Side-chain substitutions in a minibinder against RimI

The target is the ribosomal protein S18 acetylase RimI from Bacilli.

Target sequence: MNMRACMESDLEVCSDIFVNVFCEEPWNEAWTPETALKYLKDYYHTPGFTGILAAENQDIIGFIFGVKRRWWSGDEFFINEMCVRSDKQSKGVGKQLMHYLLKTTDAETISLLTDRGLPAETFYKRNGFNEIERLMFLSREV

Starting binder sequence: HIDKEIVVRIQKRALIELLRSGEAEGVSDEDREKLLAILESPGLSADEMLAFFKEMLEEYADPFFQASDAVDDSPEYSEEEKDQVDAFFLESI

Structure prediction before any mutation:
């Protein structure tokens, strides 16, 4: 498989992969192809966006989307979405995407949010991520 | 701290099992036999085998990481042993 930069023309395929993964267990998210595409396009057009694609014979099989922030203590890359096509899971694609990101990034830190108790938590911890216990994720209805 | 003997034992076994199964991604039959001959060589030290793993990370990343996922998914290894194998990959970046 080959790693390459995401282009805007790739987003339709990425949105299809995203829907197939996150509409199923354990996430059960109510995406449509249209809402997913708009969501990914918004990140794509965000200043500091970087998308990394994993491809086999021109077929996209996984991706990492993130946005770099130029913080006072050093650049930070925030992973917005990471996704491996369902038929390609457990075959090293996620590890290769992460290895490529770590090898190629100029950021000093990589950060993300993930659900406790789901497989992604274990994946990230094995890739050297640690919980930042001093921080809280807070939300409120409007 | 990485225990070289643990990393070699576990990742080598996973690679051999994967290559012998015929399920290795992105590996020709010719390359499969070449890789097995090296992995099964009785004369390589732990340091020589780790150097070969670093070469595989560059030349045969697909089967290398496929085997690493198989280690992570296996109930045969402790979490500490899995962490040792994954720590090697992180240090090799």
């Amino acid at each position: 498989m080959n790693m390459r930069a995401c282009m805007e023309s790739d987003l339709e395929v990425c949105s299809d992969i995203f829907v197939n993964v996150f509409c199923e267990e354990p996430w059960n998210e109510a995406w449509t192809p249209e809402t997913a595409l708009k969501y990914l396009k918004d990140y794509y057009h965000t200043p500091g966006f970087t998308g990394i694609l994993a491809a086999e014979n021109q077929d996209i099989i996984g991706f990492i989307f993130g946005v770099k922030r130029r913080w006072w203590s050093g650049d930070e890359f925030f992973i917005n979405e990471m996704c491996v096509r369902s038929d390609k899971q457990s075959k090293g694609v996620g590890k290769q995407l992460m290895h490529y990101l770590l090898k190629t990034t100029d950021a000093e830190t990589i950060s993300l949010l993930t659900d406790r108790g789901l497989p992604a938590e274990t994946f990230y911890k094995r890739n050297g991520f640690n919980e930042i216990e001093r921080l809280m994720f807070l939300s409120r209805e409007v | 701290h990485i225990d070289k003997e643990i990393v070699v034992r576990i990742q080598k076994r996973a690679l051999i099992e994967l290559l012998r199964s015929g399920e290795a991604e992105g590996v020709s039959d010719e390359d499969r036999e070449k890789l097995l001959a090296i992995l099964e060589s009785p004369g390589l030290s732990a340091d020589e085998m780790l150097a070969f793993f670093k070469e595989m990370l560059e030349e045969y990343a697909d089967p290398f990481f496929q085997a690493s996922d198989a280690v992570d998914d296996s109930p045969e290894y402790s979490e500490e042993e899995k962490d040792q194998v994954d720590a090697f990959f992180l240090e090799s970046i």

All structures and changes in binding described here are computed predictions that have not been checked by experiment.

1. The binder substitution Phe65Ala is predicted to destabilize the complex greatly. In the starting design, this helix 4 ring lies against target Gly92, Lys95, Gln96 and His99. With alanine, no reliable binding arrangement emerges, probably because a methyl group cannot cover the same surface. The starting sequence remains the working design.

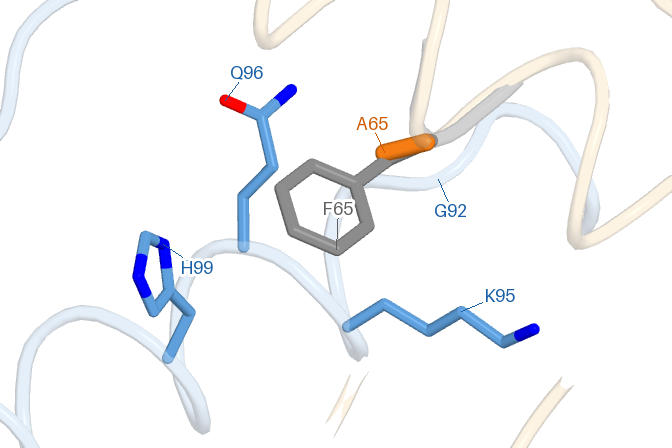
Phe65Ala is shown with the old side chain in gray, the new one in orange, and target Gly92, Lys95, Gln96 and His99 in blue. In every panel, a dashed line is a polar contact in that particular model; only those that persist from model to model count as bonds in the text.

2. Lys82Trp, in binder helix 5, is predicted to destabilize the complex severely. The lysine rests against target Arg126 even though both are positive. Tryptophan removes that repulsion, yet the variant cannot be placed with confidence, perhaps because a rigid ring fits poorly where a flexible chain lay. Lys82 stays.

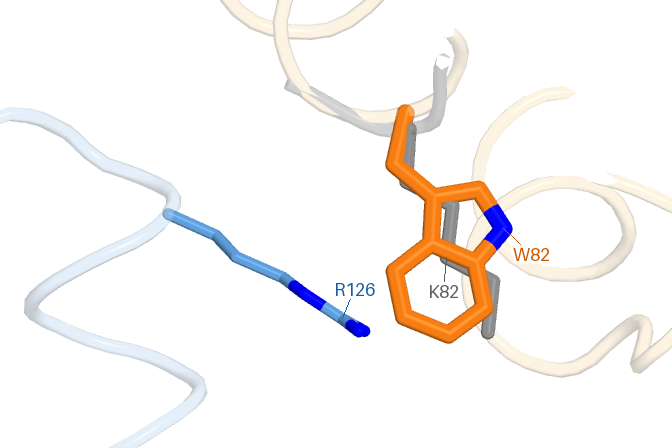
Lys82Trp is shown beside target Arg126.

3. For Asp72Phe, the prediction is a large destabilization. The helix 4 aspartate forms a salt bridge with target Lys95 and touches target Arg126. Phenylalanine removes the charge and adds bulk, either of which could explain why the binder has no dependable position on the target. The substitution is discarded.

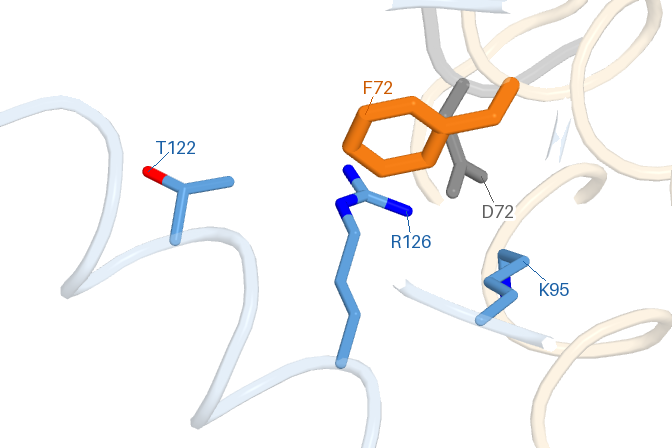
Asp72Phe appears with target Lys95, Thr122 and Arg126.

4. Leu90Ser is predicted to destabilize the complex and is not kept. The leucine, in helix 5, sits against target Asn127, whereas serine only grazes that residue and Arg126. Even next to polar target residues, a side chain's reach seems to matter more here than its ability to form hydrogen bonds.

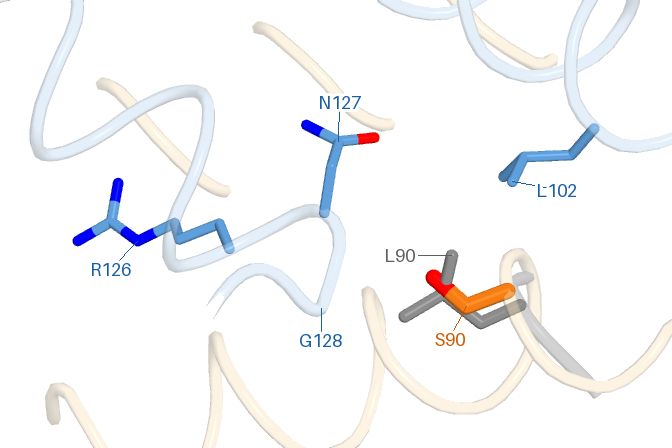
Leu90Ser is drawn with target Leu102, Arg126, Asn127 and Gly128.

5. This round tests Asp62Met, which is predicted to destabilize the complex. The helix 4 aspartate hydrogen-bonds to target Gln96 and the backbone of Met1, although it lies near the target's like-charged Glu56. Methionine contacts target Met1, Gly92, Val93 and Gln96 but makes neither bond. Other contacts shift too: binder Glu25 trades its salt bridge with target Lys91 for a bond to the Met1 backbone, and binder Ile93 leaves target Leu102 and Lys103. The losses apparently outweigh the gains, and Asp62 stays.

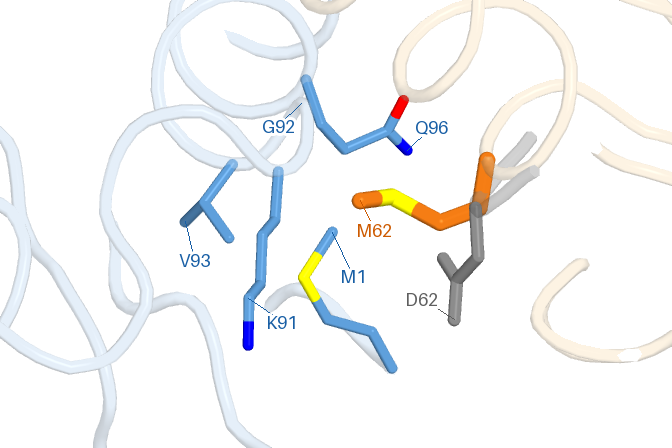
Asp62Met is shown among target Met1, Lys91, Gly92, Val93 and Gln96.

6. Lys82Glu is predicted to destabilize the complex greatly. Glutamate might be expected to turn the lysine's repulsion of target Arg126 into attraction, but no convincing bound structure results. One possibility is that Lys82 offsets the nearby binder acids Glu79 and Asp86, which neither glutamate nor tryptophan can do. The working design is unchanged.

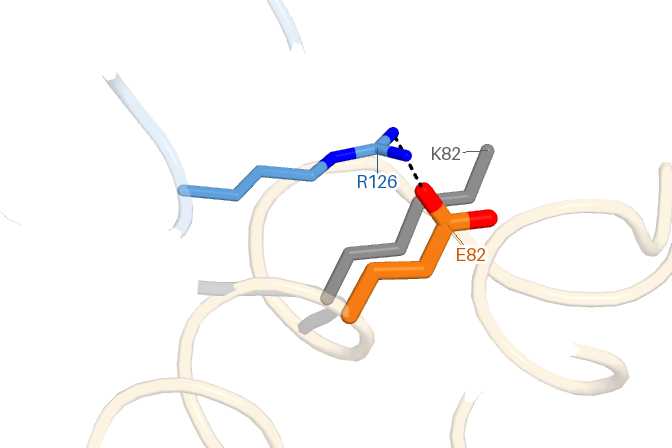
Lys82Glu appears next to target Arg126.

7. With Asp72Trp, the modelled complex is strongly destabilized, and the aspartate is retained. Tryptophan cannot form the salt bridge to target Lys95, and the binder's placement becomes uncertain. As with phenylalanine, a large neutral ring seems ill suited to this positive patch.

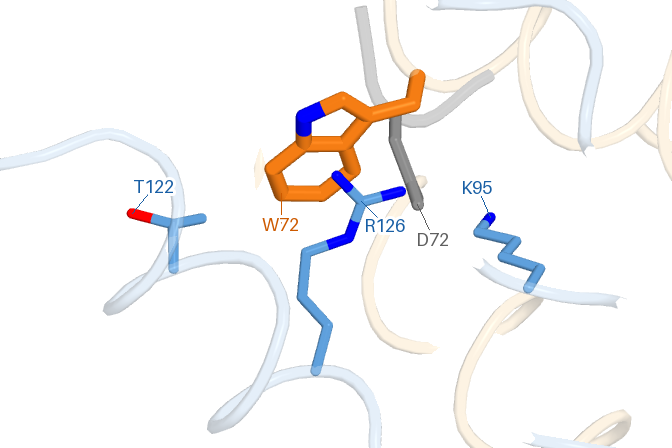
Asp72Trp is drawn with target Lys95, Thr122 and Arg126.

8. Asp69Gln is predicted to stabilize the complex and enters the working design. The helix 4 aspartate touches target Ser90 and Gly92 and hydrogen-bonds to the backbone of Lys91 and Gly92. The longer glutamine gives up those bonds but lies against all three loop residues and target Lys95. Binder Asp83 also gains a salt bridge to target Arg126, so the benefit may come from broader packing, the new ion pair, or both.

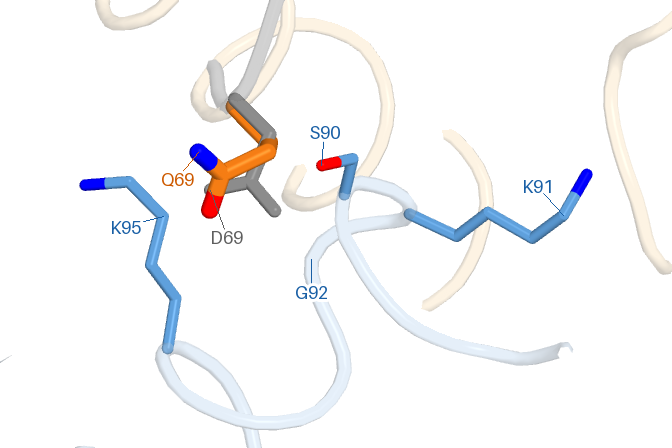
Asp69Gln is shown with target Ser90, Lys91, Gly92 and Lys95.

9. Relative to the new working design, Asp72Ser is predicted to destabilize the complex. The salt bridge to target Lys95 becomes a hydrogen bond, and binder Ser68 loses its own bond to that lysine. Serine costs less than the aromatic rings did, suggesting that both small size and negative charge matter. Asp72 stays.

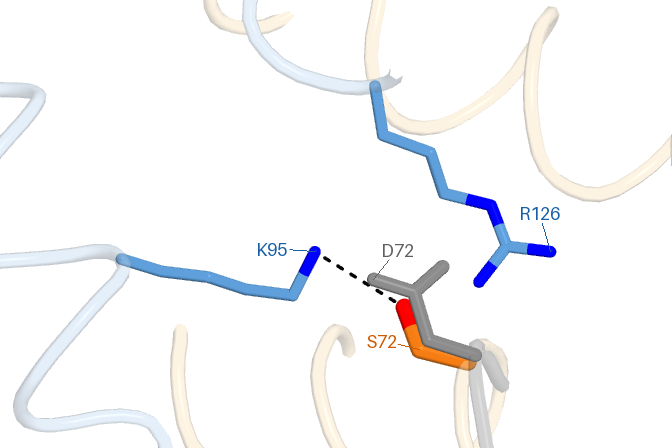
Asp72Ser appears with target Lys95 and Arg126.

10. Ser68Ala leaves predicted stability about the same and is not adopted. This helix 4 position loses its hydrogen bond to target Lys95 but still touches it, while binder Asp72 gains packing against the lysine and binder Gln69 loses it. The hydroxyl appears dispensable.

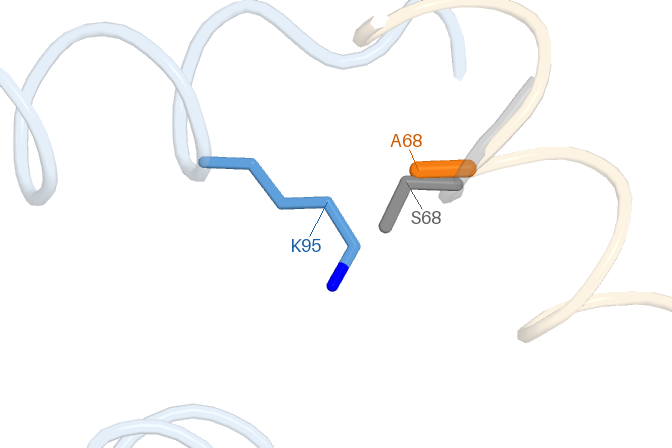
Ser68Ala is drawn beside target Lys95.

11. Asp86Gln, in helix 5, is predicted to stabilize the complex and is carried forward. Aspartate forms salt bridges with target Lys95 and Arg126. Glutamine instead hydrogen-bonds to target Lys95 and Asn127 while still resting on Arg126, and the close approach of like charges between binder Lys82 and that arginine disappears. Because other binder acids already pair with both basic residues, an amide that can donate and accept hydrogen bonds may be more useful than another charge.

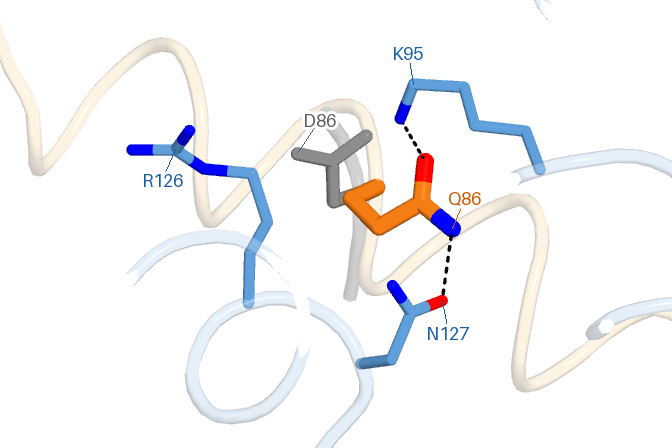
Asp86Gln is shown with target Lys95, Arg126 and Asn127.

12. Leu44Tyr has no appreciable effect on predicted stability. Neither side chain at this binder loop position makes lasting contact with the target, which probably explains the indifference. Leucine is retained.

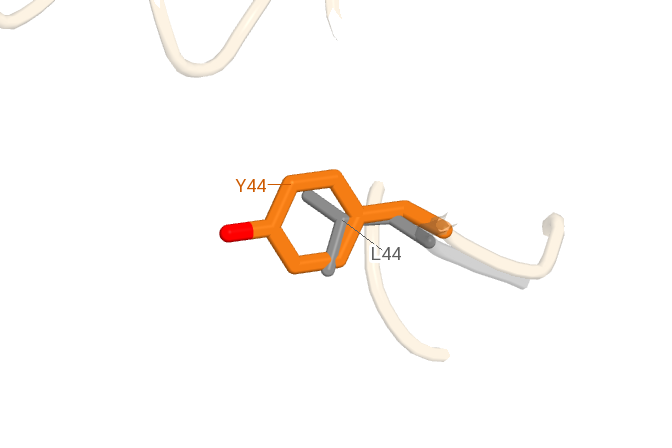
Leu44Tyr is shown with no target residue near enough to draw.

13. The charge reversal Glu79Lys is predicted to destabilize the complex severely. The helix 5 glutamate forms a salt bridge with target Arg126, whereas the lysine variant has no trustworthy bound arrangement. Replacing attraction with repulsion is the likely cause, and Glu79 stays.

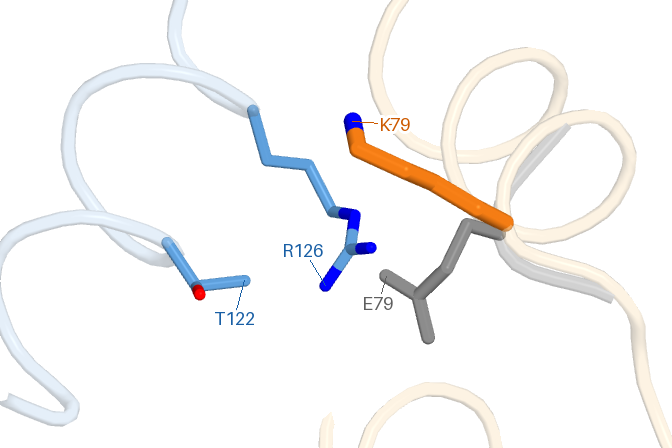
Glu79Lys is overlaid on the earlier design's pose, with target Thr122 and Arg126.

14. Ser68Asn is predicted to destabilize the complex and is set aside. Both residues touch target Lys95 and hydrogen-bond to it, so the contacts do not explain the difference. Since alanine is tolerated, the position may simply suit a small side chain.

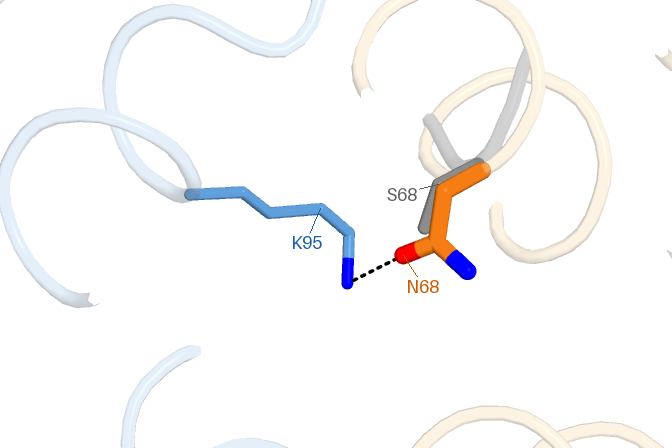
Ser68Asn appears beside target Lys95.

15. With Gln11Leu, the complex is predicted to be about as stable as before. Neither residue at this helix 1 position engages the target consistently. Binder Asp72 gains packing against target Lys95 without evident benefit, and the working design keeps Gln11.

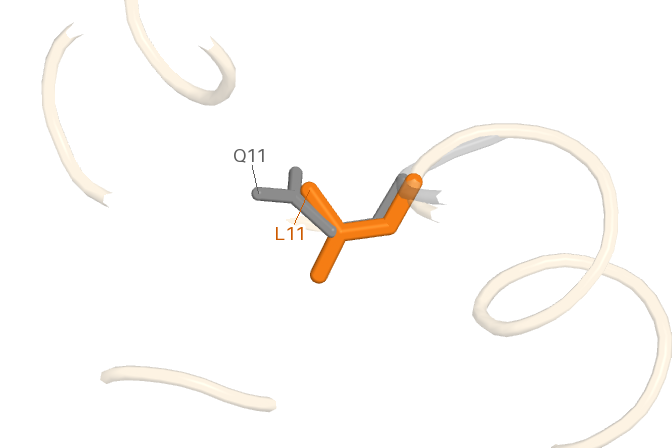
Gln11Leu is drawn with no target residue in range.

16. Phe64Leu is predicted to stabilize the complex and joins the working design. Neither side chain has a persistent target contact. Along the same helix 4, however, binder Gln66 now touches target Lys91, and binder Asp62 comes near the like-charged target Glu56. These mixed changes do not clearly explain the gain, though leucine may let the helix settle differently.

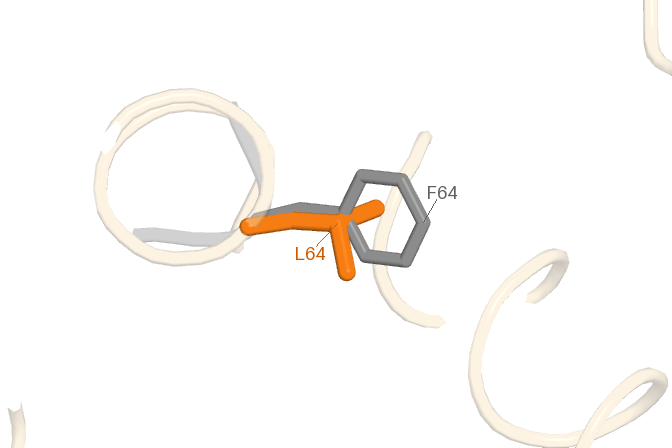
Phe64Leu is shown without target residues, as none lies close enough.

17. Asp72Tyr brings a large predicted destabilization and is dropped. Tyrosine's hydroxyl offers no charge to pair with target Lys95, and the binder can no longer be positioned reliably. All three aromatic residues behave alike here, consistent with a need for a compact acid.

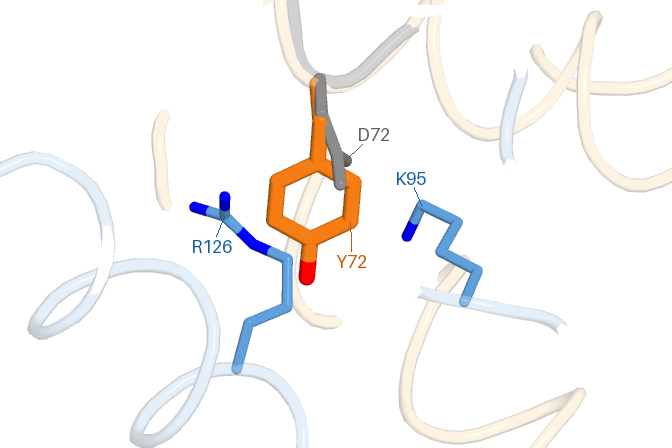
Asp72Tyr is superimposed on the earlier design's pose, with target Lys95 and Arg126.

18. Ala61Pro is predicted to leave stability essentially unchanged and is not taken up. Both residues only brush target Gln96. Proline often disrupts helices, but may be tolerated because this position lies toward the start of helix 4.

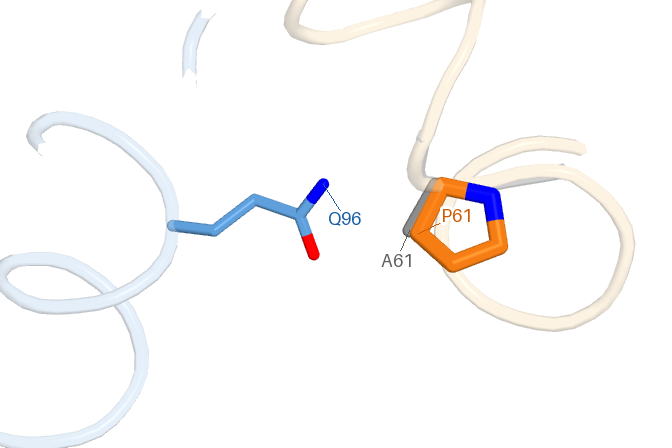
Ala61Pro appears near target Gln96.

The best design overall carries Phe64Leu, Asp69Gln and Asp86Gln. Its interface is modelled with confidence, and its complex is predicted to be far more stable than that of the starting design.

Final binder sequence: HIDKEIVVRIQKRALIELLRSGEAEGVSDEDREKLLAILESPGLSADEMLAFFKEMLEEYADPLFQASQAVDDSPEYSEEEKDQVQAFFLESI

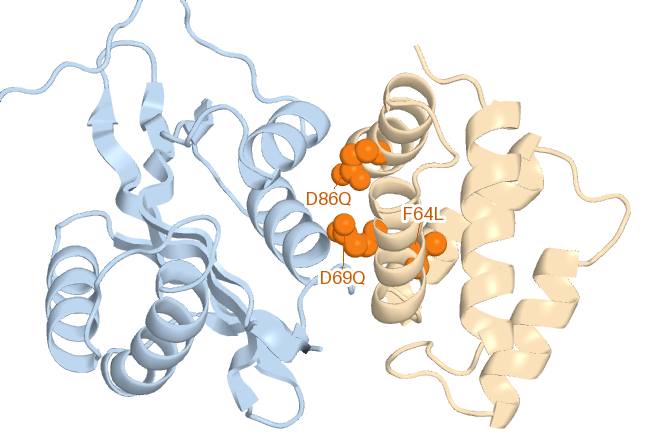
The whole final complex is shown with the target in pale blue, the binder in pale orange, and the side chains that differ from the start as orange spheres.

Against RimI, the predictions favor a binder whose helices 4 and 5 meet target Lys95 and Arg126 with well-placed acids: Asp72 for the lysine, and Glu79 and Asp83 for the arginine. More negative charge is not always preferred. Glutamine outperforms aspartate at binder positions 69 and 86, and lysine outperforms glutamate at 82. Packing calls for large hydrophobic side chains, with binder Phe65 against target Lys95, Gln96 and His99, and binder Leu90 against target Asn127. Binder Ile93, though never varied, adds contact with target His99, Leu102 and Lys103. Elsewhere on the binder, the predictions favor a hydrogen-bonding aspartate at 62, leucine at 64 and a small residue at 68. They argue against aromatic rings at 72, tryptophan at 82, charge reversal at 79 or 82, and shortening the side chains at 65 or 90.